# Mutating a nanobody against an OsmC family protein

The target is an OsmC family protein from Luteibacter.

Target sequence: MIDSKPVLIETTGGGAYQVAIAAQGPTFFADEPESVGGLATGPTPYEMLSGALGACTAMTMQMYARRKGLPVSKIQIAVAHSRDPASGRDRFDRQIYIEGPLEPDQTTRLMEIAERCPVGKTLSGGADLTSRRVDAPCGRAHEPPRDCMHEPAMLRTCEEFEATG

Starting nanobody, numbered sequentially like the target: QVQLQESGGGLVQAGGSLRLSCAASGRTSSISIMGWYRQAPGKERELVATIANRGATLYADSVRGRFTIARDNAKNTVYLQMNSLNPEDTAVYYCNAIGLDPELRDYVKYWGQGTQVTVSS

Predicted complex (target, then binder):
Amino acid sequence: MIDSKPVLIETTGGGAYQVAIAAQGPTFFADEPESVGGLATGPTPYEMLSGALGACTAMTMQMYARRKGLPVSKIQIAVAHSRDPASGRDRFDRQIYIEGPLEPDQTTRLMEIAERCPVGKTLSGGADLTSRRVDAPCGRAHEPPRDCMHEPAMLRTCEEFEATG
Amino acid sequence: QVQLQESGGGLVQAGGSLRLSCAASGRTSSISIMGWYRQAPGKERELVATIANRGATLYADSVRGRFTIARDNAKNTVYLQMNSLNPEDTAVYYCNAIGLDPELRDYVKYWGQGTQVTVSS
């Protein structure tokens, strides 16, 4: 499963928590809030996770809308993260706004495909996590991934969804 | 590129005050954090105080309550107000900045040349 360049995360030495993240596009920072000793120089890890879910959801809906010729002019998603105190499970709630002159059944289908975005499936189904220590630092990854697994997964999702109806 | 220029160091008697300045020039909009480190003779360089673009601050325990870091966004300048100085504060004080370089597509650390602070008893 390692056929794309890794995302590289490195502590900068700035503040207590600041890290630099190198992926496709410009490097950006992540951090923690001031209330817990951070400098708030970038999103927190859970904010990045919410961003990944929301981005995948919006991109999947947009791909479907384009494929079906739906008159969508904007999709906006707010993702709220919380933890159920009884069960201890994390919850990600998506509030989805769709702008455009859509018929009610078109809106229903867009909401259905939103629930099927690939990153959403990963979060709800879980993943295998492994770790190993290495003896040397990795070089900076400034090239885009050779195989963008997300776009093909969205395409498969759209094709499968279209087949159901 | 970012250039950092410190000023404001000097000799002061114990109990006195100094204000250090660090003026940033060049591509300063890419700076995320600015701060001050110090190095006394025979010691490792240590954090004194940092400030982020949006105003969050962090202080070393040894200076908390005595030193204040502040930022003047209009001048791209960070100040360290040092009050109640004691001889243990004697060191070279270095300005530091961490930012993003769009051409390198990576983060960069910048250091000033340092300014001497000497506190006499």

All structures and outcomes here are computed by a structural model and remain unverified by experiment.

## Round 1: G99→Y

With G99→Y in the binder's CDR3, predicted binding to the target holds steady. G99 only grazes the target's F29, and the tyrosine finds no lasting contact. The ring seems to have nothing to pack against, and the starting design remains the baseline.

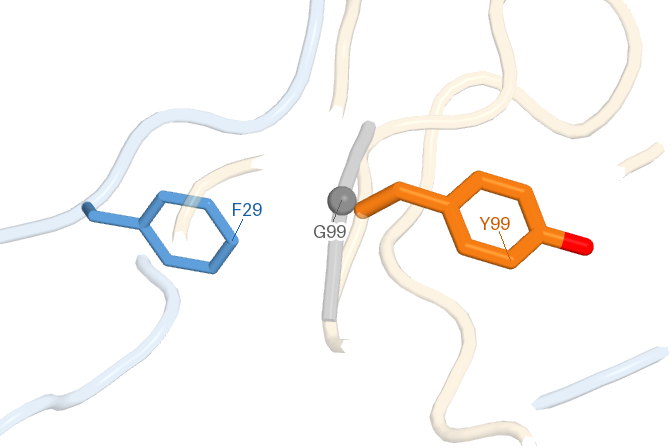
G99→Y beside the target's F29, with the old side chain in gray, the new one in orange and target residues in blue. These views use one predicted model apiece and draw its polar contacts as dashes; the text goes by what most predictions agree on, which may be fewer bonds.

## Round 2: D106→E

If you make D106→E in CDR3, modelled binding stays put. D106 packs against the target's R140 and forms a salt bridge with it, whereas the longer glutamate merely brushes the target's T27. The binder's R105 also loses its hydrogen bond to the target's G25 backbone. The unchanged outcome suggests that the salt bridge is worth little. The mutation is not kept.

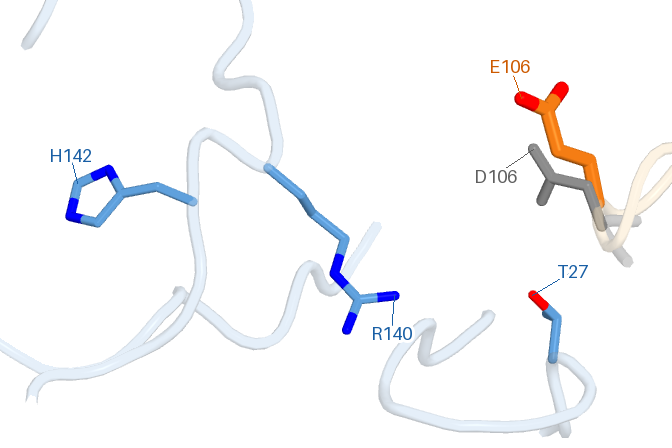
D106→E with target residues T27, R140 and H142.

## Round 3: T50→Q and L100→I

In the T50→Q, L100→I variant, predicted recognition of the target improves over the baseline. In CDR2, T50 hardly reaches the target's L39, but Q50 hydrogen-bonds to the backbone of target loop residues G13 and G15 and packs on G14. Glycines leave their backbone accessible, which suits a long amide side chain.

In CDR3, I100 covers the target's T27 and F29 as leucine did. The binder's D106 gains a hydrogen bond to T27, while its T57 loses a backbone bond to the target's E34. Neither mutation is tested alone, and both enter the baseline.

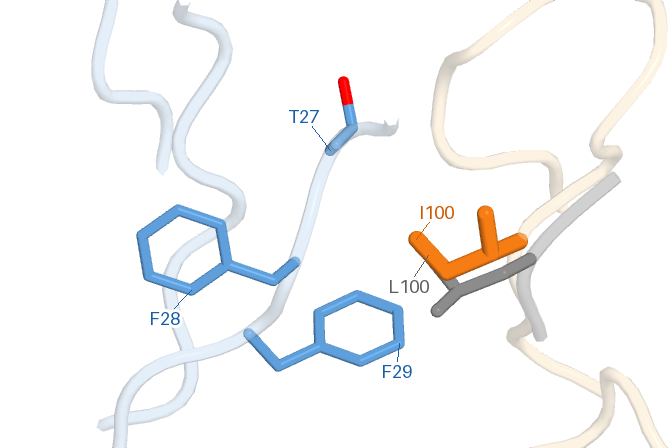
L100→I with target residues T27, F28 and F29.

## Round 4: I100→A and Y107→A

Trying I100→A with Y107→A makes binding drop sharply, per the model. A100 still meets the target's T27 and F29. But CDR3's Y107 hydrogen-bonds to the target's E10 and lies across E10, T12, A20, F29 and R140, while alanine only skims A20 and F29.

The binder's R105 and D106 also lose their bonds to T27 and sit near like charges, the target's K5 and E10 respectively. Removing the ring plausibly unsettles the loop, though the smaller residue at 100 may contribute. Both mutations are discarded.

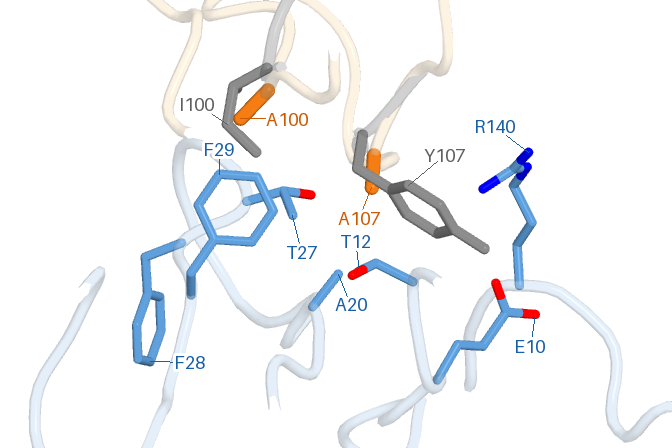
Y107→A and I100→A with target residues including E10, T12, A20, T27 and F29.

## Round 5: I100→P and Y107→F

If you make I100→P and Y107→F, expected binding goes down. P100 keeps the contacts with the target's T27 and F29. F107 preserves most of the ring's packing but leaves the target's R140 and, lacking a hydroxyl, cannot hydrogen-bond to its E10.

The binder's R105 loses its backbone bond to T27, and its D106 ends up near the like-charged E10. Either the missing hydroxyl or proline's constraint on the backbone could be responsible. The baseline stands.

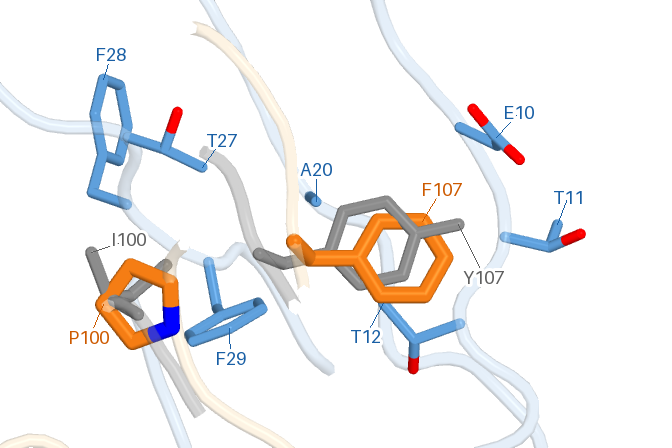
Y107→F and I100→P with target residues including E10, T12, A20, T27 and F29.

## Round 6: G55→I and L58→V

In the G55→I, L58→V variant, computed recognition is far poorer than in the baseline. Both positions are in CDR2. G55 has no stable target contact, and isoleucine only brushes the target's E34. Shortening L58 moves its packing from the target's G15 to L39, and the binder's D106 stops packing on the target's R140.

These shifts hardly explain so large a loss. The loop may need a backbone shape that glycine permits and isoleucine resists. The pair is dropped.

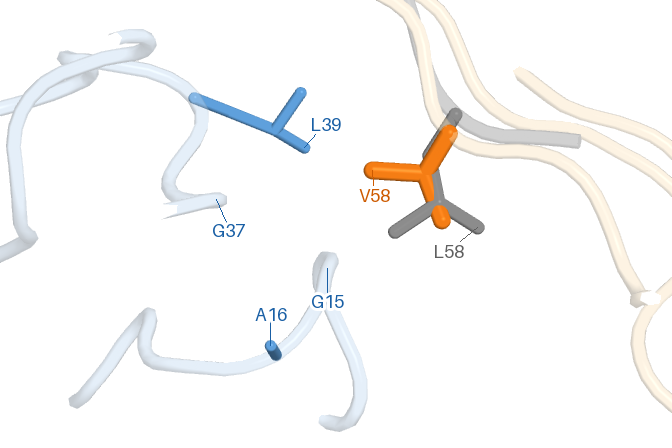
L58→V with target residues G15, A16, G37 and L39.

## Round 7: L58→V and D106→W

Pairing L58→V with D106→W raises predicted binding. V58 again trades the target's G15 for L39. W106 gives up aspartate's salt bridge to the target's R140 and hydrogen bonds to T27 and H142. Instead, it spreads over target strand residues L8, E10, A20 and A22, along with T27 and R140. Small alanines plausibly leave room for a broad ring to bury nonpolar surface.

Elsewhere, the binder's A52, T57 and Y107 gain contacts with the target's L39, E34 and T11 backbone, respectively. Both mutations join the baseline. Since V58 is compatible with a gain here, suspicion for round 6 falls on G55→I.

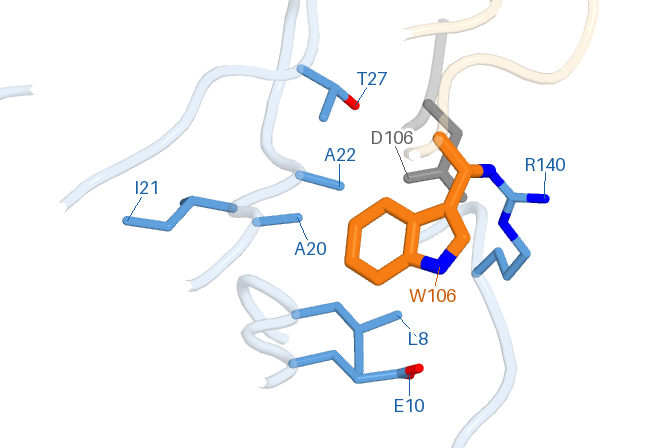
D106→W with target residues including L8, E10, A20, A22, T27 and R140.

## Round 8: S32→P and I98→L

If you make S32→P and I98→L, modelled binding goes down. In CDR1, S32 hydrogen-bonds to the target's Q18 and packs on F29, and proline retains only the packing. In CDR3, L98 contacts the target's T12 and F29 just as isoleucine does. The binder's A52 also slips off the target's L39. The lost hydrogen bond is a plausible cause, though not an isolated one, and neither mutation is kept.

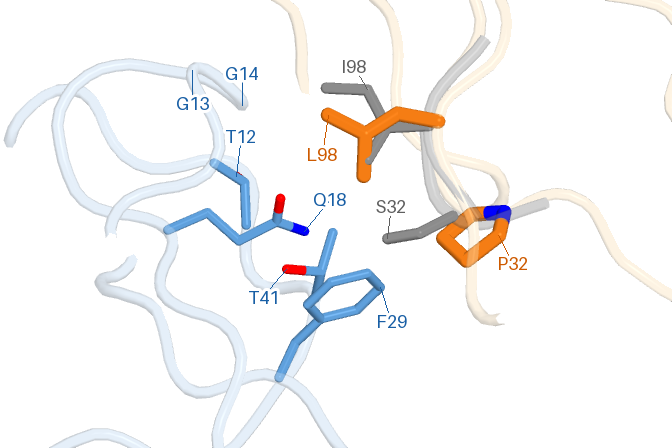
I98→L and S32→P with target residues including T12, Q18 and F29.

## Round 9: S32→K and I98→V

In the S32→K, I98→V variant, predicted recognition is poorer than in the baseline. K32 packs on the target's F29 but misses the bond to Q18, and the shorter V98 only grazes the target's T12, Q18 and F29. A new hydrogen bond from the binder's T57 to the target's E34 evidently does not compensate. The baseline is unchanged.

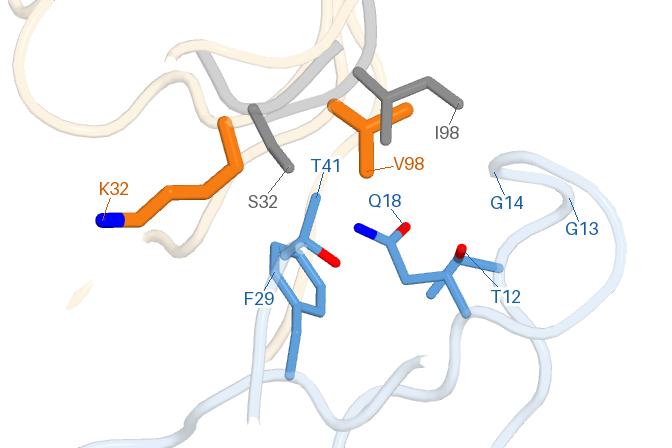
I98→V and S32→K with target residues including T12, Q18 and F29.

## Round 10: R105→N

Trying R105→N in CDR3 makes binding rise, per the model. In the baseline, R105 holds the target's T27 only through a backbone hydrogen bond. Asparagine keeps that bond, packs on the target's P26, and uses its side chain to hydrogen-bond to T27 and to the backbone of G25 and T27.

A short amide that both donates and accepts seems to match this loop better than a long, flexible arginine. The mutation earns the credit alone and enters the baseline.

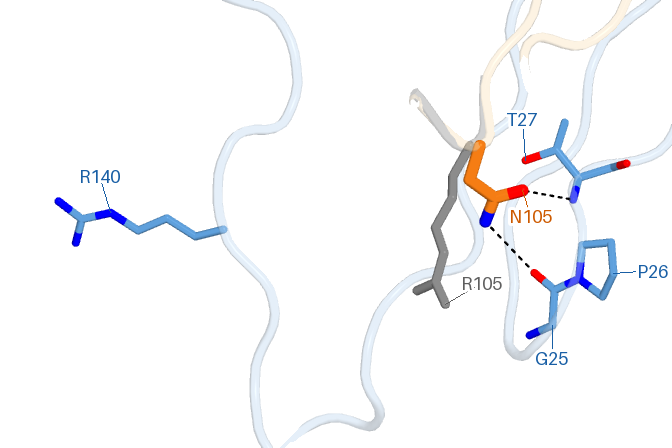
R105→N with target residues G25, P26, T27 and R140.

## Round 11: Q50→K and V58→S

If you make Q50→K and V58→S, computed binding goes down. K50 shifts the hydrogen bond from the target's G15 backbone to that of G13 and packs on G14 and L39. S58 nearly loses touch with L39, although the binder's S32 picks up the target's T41. Weaker nonpolar packing at 58, or the cost of burying a charge at 50, could explain the loss. Both are rejected.

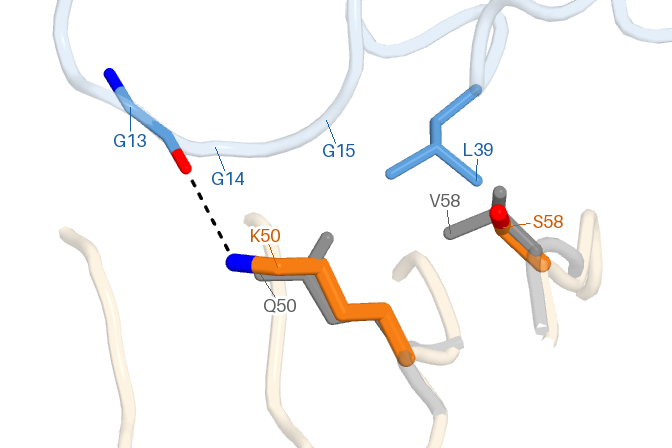
Q50→K and V58→S with target residues G13, G14, G15 and L39.

## Round 12: I100→L and N105→R

In the I100→L, N105→R variant, which restores the starting residues at these positions, expected recognition falls below the baseline. L100 still packs on the target's T27 and F29, while R105 keeps only its backbone bond to T27. In light of round 10, losing asparagine's hydrogen bonds probably accounts for the decline. The baseline keeps I100 and N105.

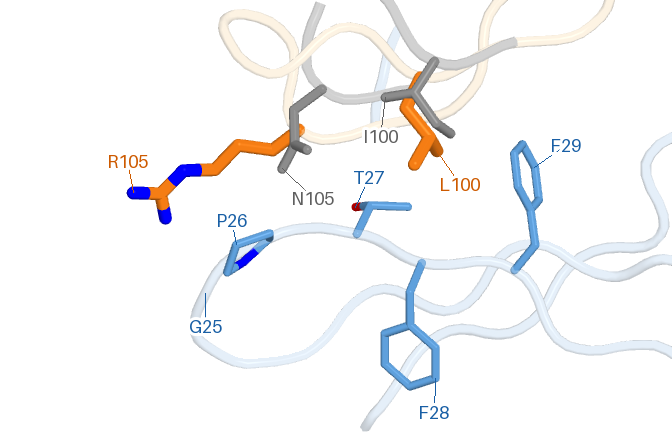
N105→R and I100→L with target residues G25 through F29.

## Round 13: V58→I

With V58→I, predicted binding holds steady. Isoleucine maintains valine's packing on the target's L39 and also reaches G15. The added contact brings no clear benefit, suggesting that either branched, nonpolar residue suffices. V58 stays.

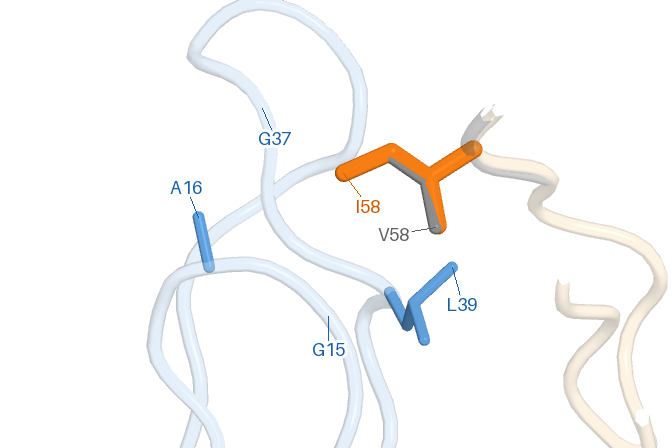
V58→I, with the old binder laid onto the new pose, near target residues G15, A16, G37 and L39.

## Round 14: S32→G and Y107→F

If you make S32→G and Y107→F, modelled binding goes down. Glycine loses serine's hold on the target's Q18 and F29. F107 still lies across the target's E10, T12, A20 and F29, but the hydrogen bonds to E10 and the T11 backbone disappear. Each mutation removes a hydroxyl, and their costs cannot be separated here. Neither is carried forward.

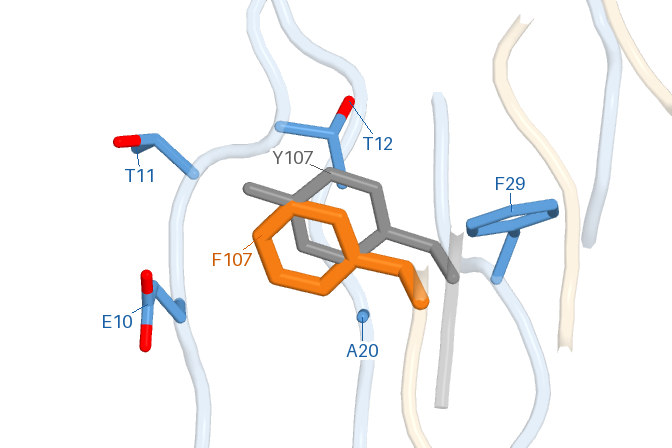
Y107→F with target residues E10, T11, T12, A20 and F29.

## Round 15: I33→F and N105→S

In the I33→F, N105→S variant, predicted recognition is much poorer than in the baseline. In CDR1, F33 keeps isoleucine's contacts with the target's G14 and L39 but exchanges T41 for Q18. S105 retains only the backbone bond to the target's T27, apparently unable to replace asparagine's amide. The bulkier ring may also fit poorly at 33. Both mutations are discarded.

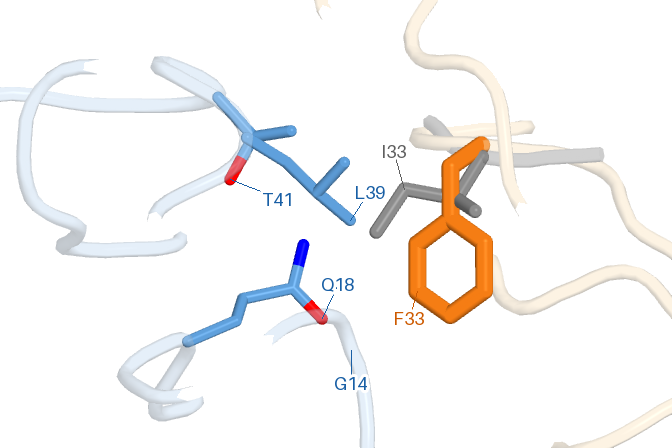
I33→F with target residues G14, Q18, L39 and T41.

## Round 16: S32→R and I98→T

Trying S32→R with I98→T makes binding drop, per the model. R32 packs on the target's F29 without bonding to Q18, and the smaller, polar T98 makes only glancing contact with those residues.

The binder's Q50 gains packing on the target's L39, but its I33 leaves the target's G14 and T41, and its Y107 loses the bond to the target's T11 backbone. The pair seems to loosen its surroundings, and the baseline stands.

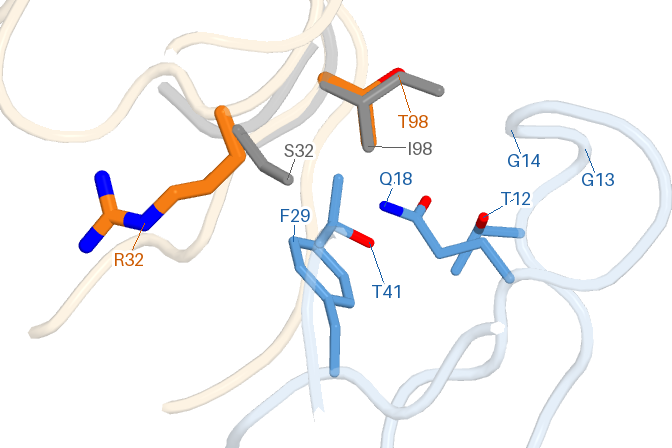
I98→T and S32→R with target residues including G14, Q18, F29 and T41.

## The resulting design

The best design is the baseline from round 10, carrying T50→Q, L58→V, L100→I, R105→N and D106→W. It is predicted to bind far better than the starting nanobody, with a confidently modelled interface.

Final sequence: QVQLQESGGGLVQAGGSLRLSCAASGRTSSISIMGWYRQAPGKERELVAQIANRGATVYADSVRGRFTIARDNAKNTVYLQMNSLNPEDTAVYYCNAIGIDPELNWYVKYWGQGTQVTVSS

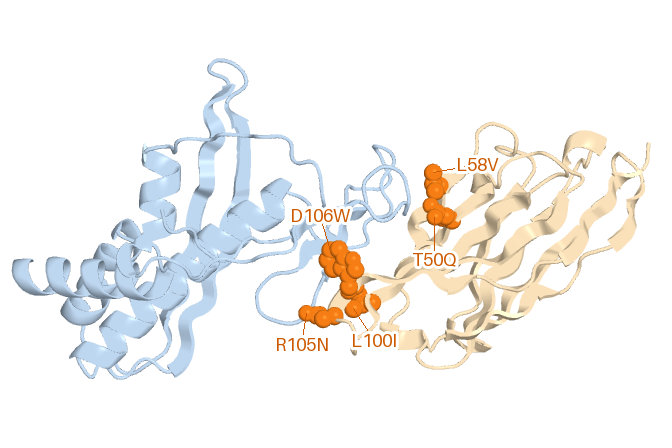
The whole final complex, with the target in pale blue, the binder in pale orange and side chains that differ from the start as orange spheres.

## What this target wants from a binder

The predictions favor a CDR3 that covers the target's strands with aromatic rings: W106 over L8, E10, A20 and A22, and Y107 over E10, T12, A20 and F29, with its hydroxyl available for hydrogen bonding. The binder's I98 and I100 add nonpolar packing around F29.

Target loops appear to reward neutral amides that reach their backbone. The binder's N105 at the target's G25 to T27 is the clearest case, and its Q50 at the target's G15 follows the pattern. The models also favor a small hydroxyl at binder position 32 for the target's Q18, and branched, nonpolar residues at 33 and 58 against the target's L39.

Predicted binding suffers in variants that remove the ring or hydroxyl at 107, or replace S32, I98 or N105. It also suffers in those with a bulkier residue at 33 or 55, lysine at 50 or serine at 58. These warnings come from paired mutations, so individual blame is uncertain. Overall, the predictions favor close packing and well-placed hydrogen bonds over preserving the salt bridge to the target's R140.